Client: The target is a bacterial KTSC domain-containing protein: MRRKPVKSSVVRSIGYDPESKTMELEFSDGSLYEYYSVPAAIHRRLMEADSIGGFLNRFVVPGYKSRKI

The starting nanobody, numbered sequentially along its chain, is: QVQLVESGGGLVQAGGSLRLSCAASGNISSIMRVGWYRQTPGSQRELVATIIYVGDGSAGNTNYVDSVKGRFTISGDNAKNTVYLQMSSLKPEDTAVYYCNLAQVDDYSPSFYDYWGQGTQVTVSS

Folding the sequences together gives this model.
Amino acid sequence: MRRKPVKSSVVRSIGYDPESKTMELEFSDGSLYEYYSVPAAIHRRLMEADSIGGFLNRFVVPGYKSRKI
Amino acid sequence: QVQLVESGGGLVQAGGSLRLSCAASGNISSIMRVGWYRQTPGSQRELVATIIYVGDGSAGNTNYVDSVKGRFTISGDNAKNTVYLQMSSLKPEDTAVYYCNLAQVDDYSPSFYDYWGQGTQVTVSS
């Protein structure tokens, strides 16, 4: 999955596949996570957010299942 | 601004049930997450259940911590701006102060905010 770089102290890049609704996060320490069943609206607003990390902690981490890859 | 009022806590015997309510008032955005958290003295506040709405009219996406899965159900009533936590098969370990949290994304800017209720005590006796 292709990821776009983002401006964040905790996240390096974010990718999203709208067909599978899978979002991939590369953290600043190089770890990779997949988040499942993520609506396109959540991904879109995450990429626009004032704080990527703040948005993730409020809307993604508590709401969608994930796996370290 | 959003204000949250929790209700429905109390004392109940082990194996019993309670329903918590979180009523929201104020300006509600299309993307919002309501979460129930709980806390015992000397411990960190723990996520229990969430429901996320994305403004498409759907029933919302729910998620639960493993320790309550199959026993607790989070649901919403959009007509009343209210989210419920139905708690069943209660155990003494479920004793805590339960807090409602609402997080929302401003519809017209990159900003997001969250709000907390004051908490409601749930006590499960053996």

Consultant: Every structure and change in binding described here is a prediction, not a measurement.

Client: The first step is I52E/P110T/F112L. In the binder, Ile52 rests on target Gly63 and Tyr64, Pro110 on Ala49 and Asp50, and Phe112 on a patch including Phe55, Arg58 and Phe59. What happens?

Consultant: It is predicted to impair binding severely, so the start remains the parent sequence. No reliable pose emerges. A charge at the nonpolar contact of position 52 may be costly, but the three effects can't be separated.

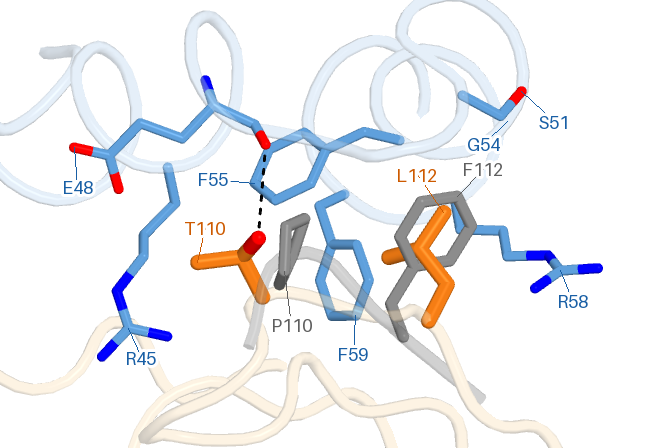
F112L and P110T near target Arg45, Phe55 and Phe59, with old side chains gray, new ones orange and target residues blue. The close-ups each come from a single predicted structure, whose polar contacts are dashed; the text counts only contacts that most of the models share.

Client: What about I52T alone, at that CDR2 contact with target Gly63 and Tyr64?

Consultant: It is far superior by the score and becomes the parent sequence. Threonine only grazes target Ile42, Gly63 and Tyr64, while binder Asn63 gains contact with Tyr64. The smaller residue may let its neighbors settle, though that hardly explains so large a gain.

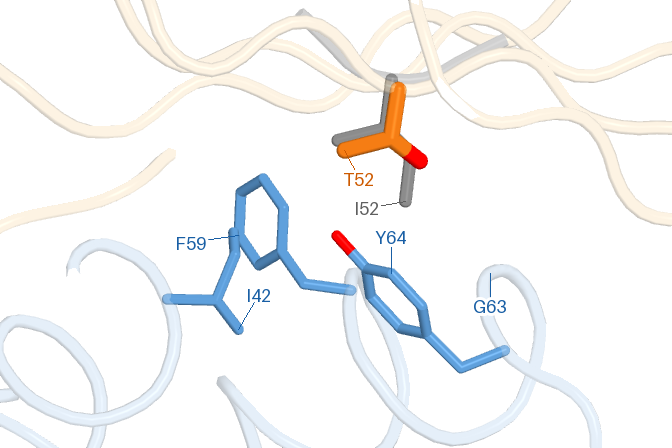
I52T beside target Ile42, Gly63 and Tyr64.

Client: And P110S? This CDR3 proline lies against target Ala49 and Asp50, with a backbone hydrogen bond to the latter.

Consultant: Predicted binding is essentially unchanged, and the parent sequence stays. Serine keeps the backbone bond and trades the packing for another hydrogen bond to Asp50, apparently an even exchange.

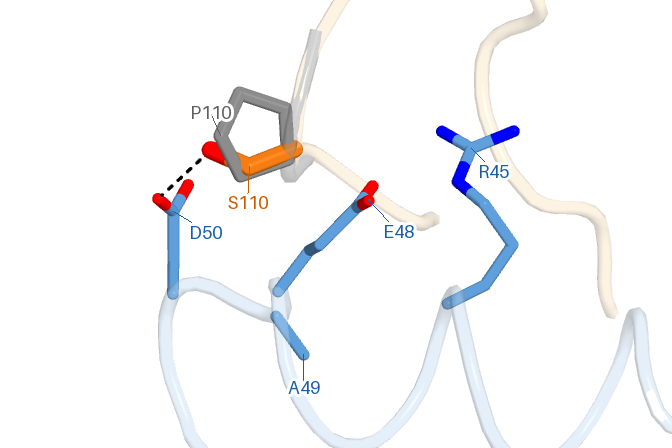
P110S beside target Ala49 and Asp50.

Client: V54A trims a CDR2 side chain touching target Pro39 and Ile42. How does it fare?

Consultant: It is predicted to destabilize the complex greatly and is dropped. With no dependable pose, lost nonpolar contact is only a guess, and one that may apply just to this parent sequence.

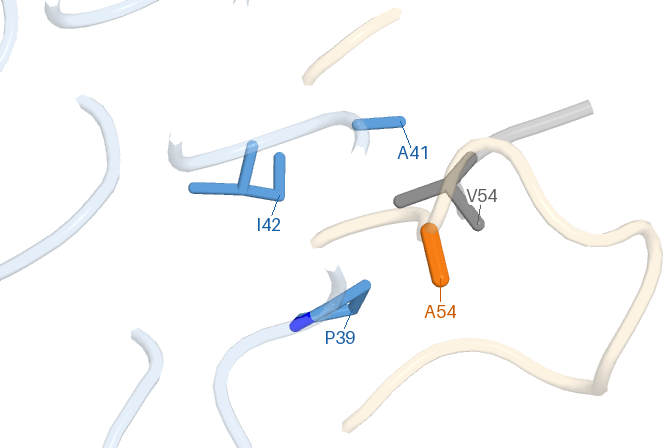
V54A near target Pro39, Ala41 and Ile42.

Client: Next is I31F/T52S/D114T. Binder Ile31 brushes target Ala41, Ile42 and Arg45, Thr52 makes its light contacts, and Asp114 forms a salt bridge with target Arg58.

Consultant: By the score this is far inferior, and its placement is uncertain. Crowding by the new ring or loss of the bridge could contribute, but neither is tested alone.

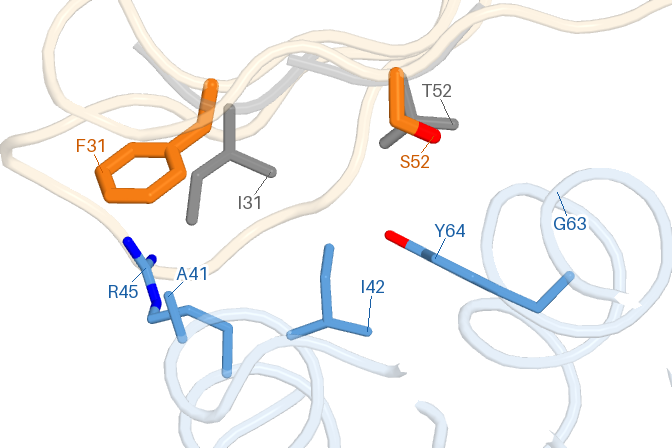
T52S and I31F, laid onto the earlier pose, near target Ile42, Arg45 and Tyr64.

Client: What does V105P do, where the CDR3 valine sits against target Arg45, Phe55 and Phe59?

Consultant: It is predicted to impair binding sharply, leaving no trustworthy structure. Proline restricts the backbone and may distort the loop through which binder Asp106 and Ser109 hydrogen-bond to target Arg45.

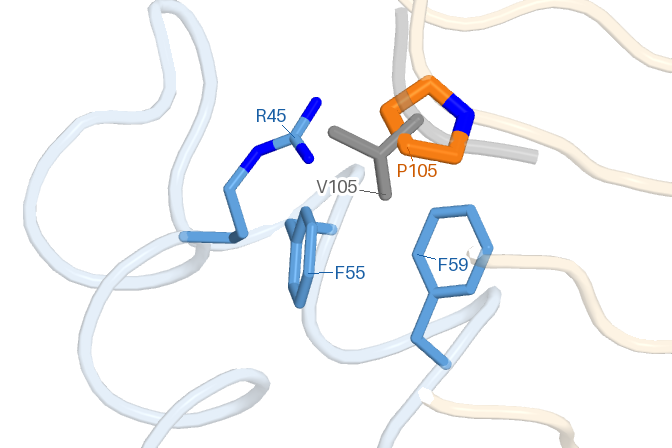
V105P beside target Arg45, Phe55 and Phe59.

Client: How about T50I/A103Y/D114W? Binder Thr50 hydrogen-bonds to the backbone of target Pro62, Ala103 touches target Phe59, and Asp114 pairs with target Arg58.

Consultant: The set is predicted to destabilize the complex severely. No clear pose results. It removes two polar interactions and adds two large rings, so lost bonds and crowding are both plausible.

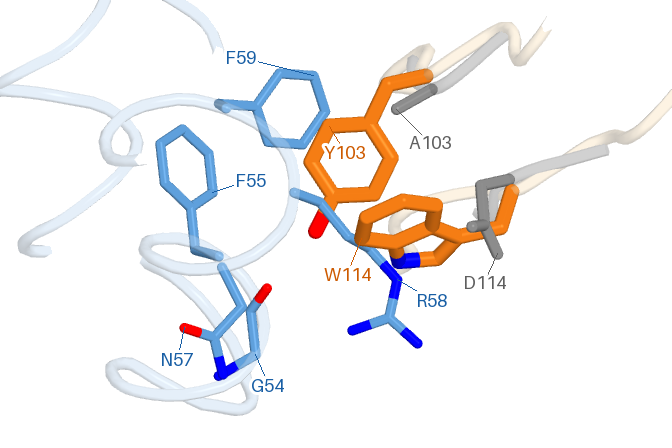
D114W and A103Y, laid onto the earlier pose, near target Phe55, Arg58 and Phe59.

Client: Then R33L/Q104R/F112Y. Binder Arg33, in CDR1, bonds to the backbone of target Arg58 and touches Phe59 and Pro62. Binder Gln104 skims Phe59, and Phe112 covers its patch between target Ala49 and Phe59.

Consultant: This is inferior by the score and isn't kept. Leu33 retains target Phe59 and Pro62, Arg104 still only skims Phe59, and Tyr112 loses target Ala49 and Ser51. Binder Pro110 and Ser111 also lose hydrogen bonds to target Asp50, suggesting that CDR3 is less well seated.

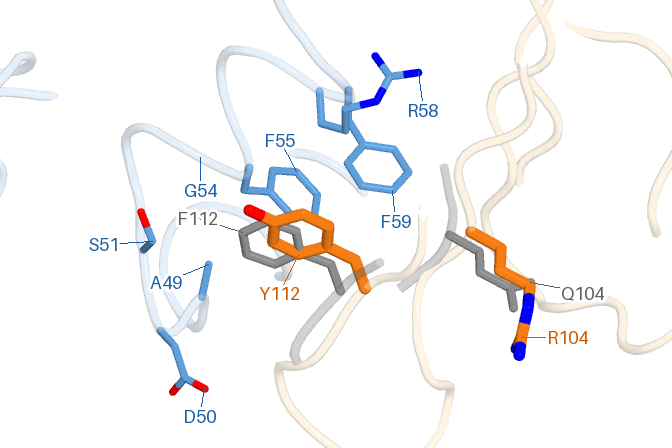
F112Y and Q104R near target Asp50, Phe55, Arg58 and Phe59.

Client: And M32F/R33L/T52I? Binder Met32 has no steady target contact, Arg33 has those just described, and Thr52 lightly meets target Ile42, Gly63 and Tyr64.

Consultant: Together they are predicted to improve binding, giving a new parent sequence. Leu33 lies against target Phe59 and Pro62, and Ile52 against Phe59 and Tyr64, while Phe32 makes no lasting contact. The backbone of binder Thr62 gains a bond to target Lys65. Nonpolar packing around Phe59 may explain why isoleucine now suits position 52, but no single mutation can take the credit.

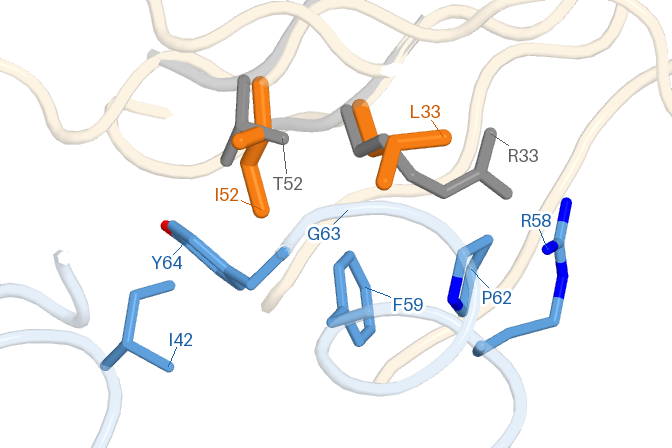
R33L and T52I near target Phe59, Pro62 and Tyr64.

Client: What of V54A/P110S/D114R? Binder Val54 touches target Pro39 and Ile42, Pro110 touches target Ala49 and Asp50, and Asp114 bridges to target Arg58.

Consultant: The result is superior by the score, and all three carry forward. Ala54 still reaches Pro39 and Ile42, Ser110 bonds to the backbone of Asp50, and Arg114 hardly meets Arg58. Binder Ile31 gains contact with target Ile42. The contacts don't readily explain the gain, since the salt bridge is gone and V54A alone did badly earlier. The surrounding sequence seems to matter.

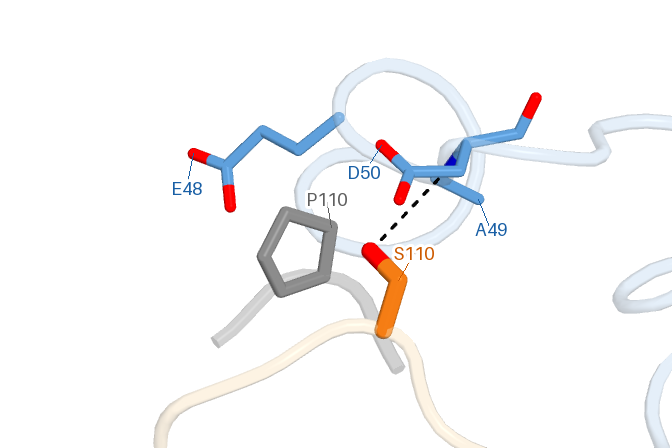
P110S near target Glu48, Ala49 and Asp50.

Client: Now L33P/S110P/F112Y. Binder Leu33 contacts target Phe59 and Pro62, Ser110 bonds to target Asp50, and Phe112 covers target Gly54, Phe55, Arg58 and Phe59.

Consultant: These are predicted to impair binding greatly, and the binder finds no convincing position. Proline at 33 removes a backbone hydrogen-bond donor and may disturb the strand leaving CDR1, though the other mutations could contribute.

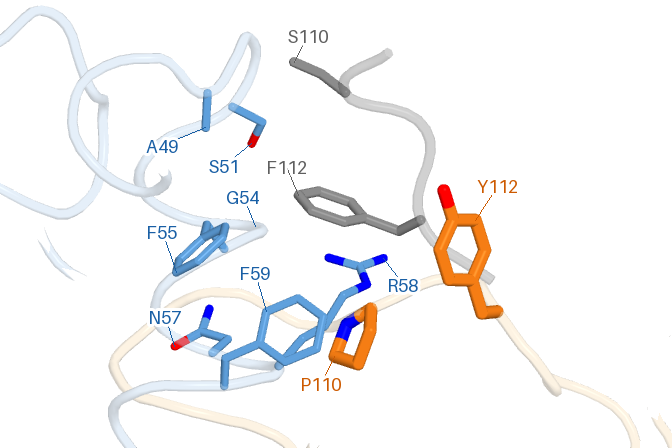
F112Y and S110P, laid onto the earlier pose, near target Ala49, Phe55 and Arg58.

Client: What follows from F32L/L33F/I52R? All three old residues meet target Phe59, Phe32 only faintly. Leu33 also touches target Pro62, and Ile52 touches target Gly63 and Tyr64.

Consultant: The variant is far inferior by the score, with no reliable structure to inspect. As with glutamate earlier, a charge at 52 may suit this nonpolar patch poorly, and a ring at 33 may crowd it.

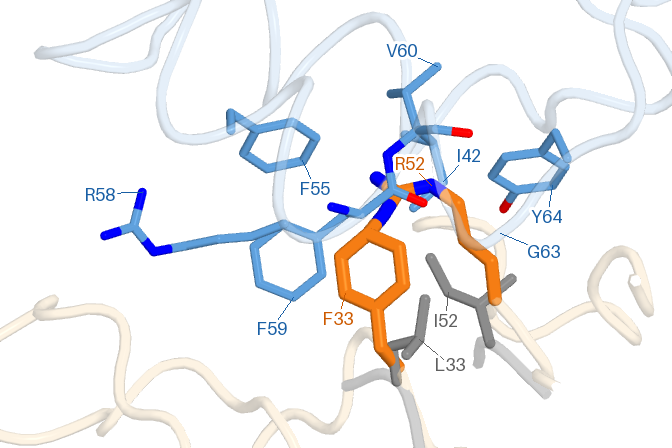
I52R and L33F, laid onto the earlier pose, near target Phe59, Gly63 and Tyr64.

Client: And A103S, where the binder's alanine just brushes target Arg58 and Phe59?

Consultant: The two are about level by the score, so alanine stays. Serine grazes Phe59, and its hydroxyl seems to fit without adding anything.

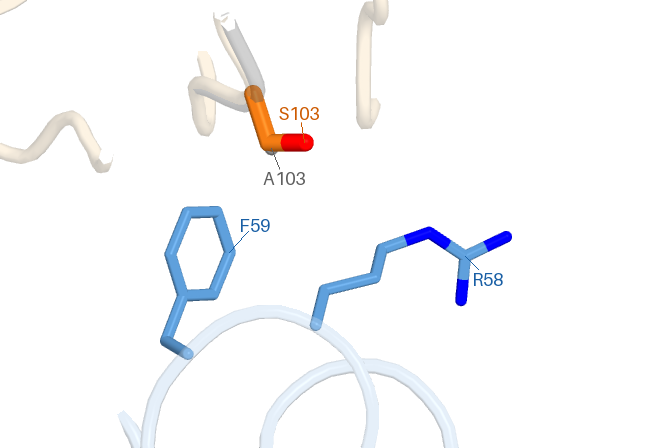
A103S beside target Arg58 and Phe59.

Client: What about A103G, at the same light contact?

Consultant: Glycine is predicted to destabilize the complex greatly, and no firm pose emerges. Such faint contacts don't explain that. Glycine's flexibility may loosen CDR3, whereas alanine and serine both have a beta carbon that restrains the backbone.

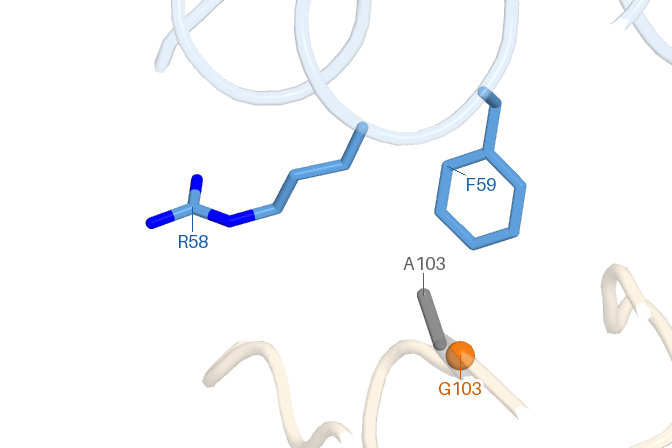
A103G beside target Arg58 and Phe59.

Client: T50S changes the threonine that both touches target Pro62 and bonds to its backbone. How does that go?

Consultant: It is predicted to impair binding, so threonine remains. Serine keeps the hydrogen bond but loses the packing. Although binder Leu47 gains contact with Pro62, threonine's methyl group appears to matter.

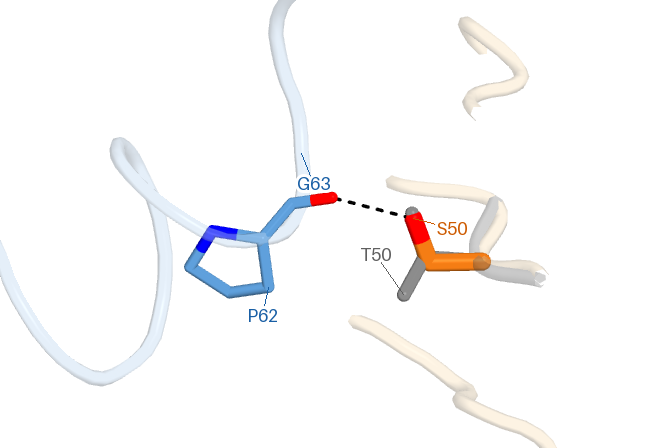
T50S beside target Pro62 and Gly63.

Client: Next, A54V/S110P/F112Y. Binder Ala54 meets target Pro39 and Ile42, Ser110 bonds to target Asp50, and Phe112 lies along the target helix from Gly54 to Phe59.

Consultant: By the score it is inferior to the parent sequence. Val54 and Tyr112 keep the same partners, while Pro110 touches Asp50 without the hydrogen bond. Binder Ile31 loses target Ile42 and Arg45. Those losses may contribute, as may tyrosine's added hydroxyl.

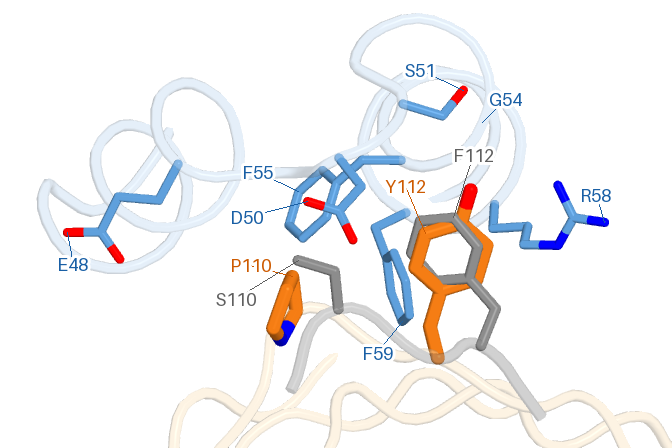
F112Y and S110P near target Asp50, Phe55 and Arg58.

Client: And F112I alone, replacing the ring on target Gly54, Phe55, Arg58 and Phe59?

Consultant: Predicted binding is much the same, and phenylalanine is retained. Isoleucine keeps all but Gly54, while binder Ala103, Val105 and Arg114 gain contacts along that helix. A sizeable nonpolar side chain seems sufficient, even without a ring.

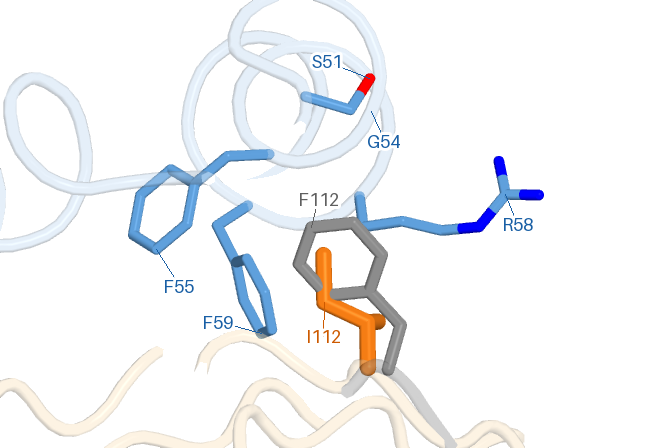
F112I beside target Gly54, Phe55, Arg58 and Phe59.

Client: How does L33F/I52L/V105F fare? The old residues all contact target Phe59. Leu33 also meets target Pro62, Ile52 meets Gly63 and Tyr64, and Val105 meets Arg45.

Consultant: It is predicted to destabilize the complex severely, leaving the pose unresolved. Two added rings and a differently branched chain may overfill the space around Phe59.

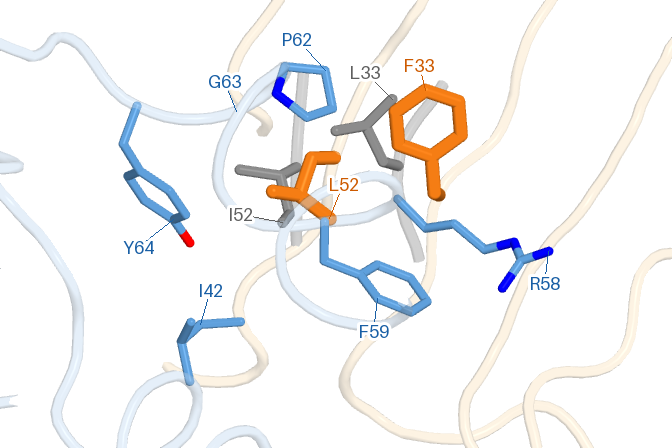
I52L and L33F near target Phe59, Pro62 and Tyr64.

Client: What about F32P, where the binder's ring only skims target Phe59?

Consultant: It is far inferior by the score and yields no credible pose. Since methionine and phenylalanine both serve here with little target contact, proline probably disrupts the CDR1 backbone.

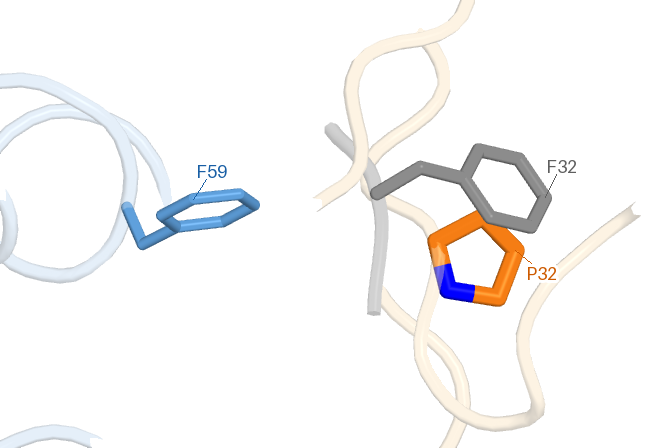
F32P near target Phe59.

Client: Which design is best overall?

Consultant: The one from step ten, which differs from the start by M32F/R33L/V54A/P110S/D114R. It is far superior to the start by the score, and its interface is predicted with confidence: QVQLVESGGGLVQAGGSLRLSCAASGNISSIFLVGWYRQTPGSQRELVATIIYAGDGSAGNTNYVDSVKGRFTISGDNAKNTVYLQMSSLKPEDTAVYYCNLAQVDDYSSSFYRYWGQGTQVTVSS

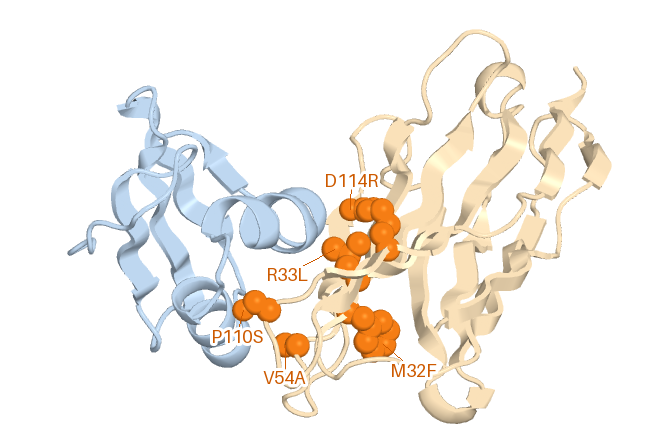
The final complex, with the target pale blue, the binder pale orange and side chains that differ from the start as orange spheres.

Client: So what does this target want from a binder?

Consultant: The predictions favor moderately sized nonpolar side chains around target Phe59, supplied by binder Ile31, Leu33, Ile52 and Val105, with phenylalanine or isoleucine at 112. Hydrogen bonds flank this core. Binder Thr50, preferred over serine, joins Asn61 and Asn63 in holding the target backbone at Pro62 and Gly63. The CDR3 backbone holds target Arg45, and binder Ser110 holds target Asp50.

They also favor alanine or serine at binder position 103, while the choices at 52 and 54 seem to depend on the surrounding sequence, and the salt bridge from 114 is dispensable in the best design. They disfavor proline at 32 or 105 and glycine at 103. Charge at 52, proline at 33, tyrosine at 112 and new rings at 31, 33, 103 or 105 also look unfavorable, though that evidence comes only from combined mutations.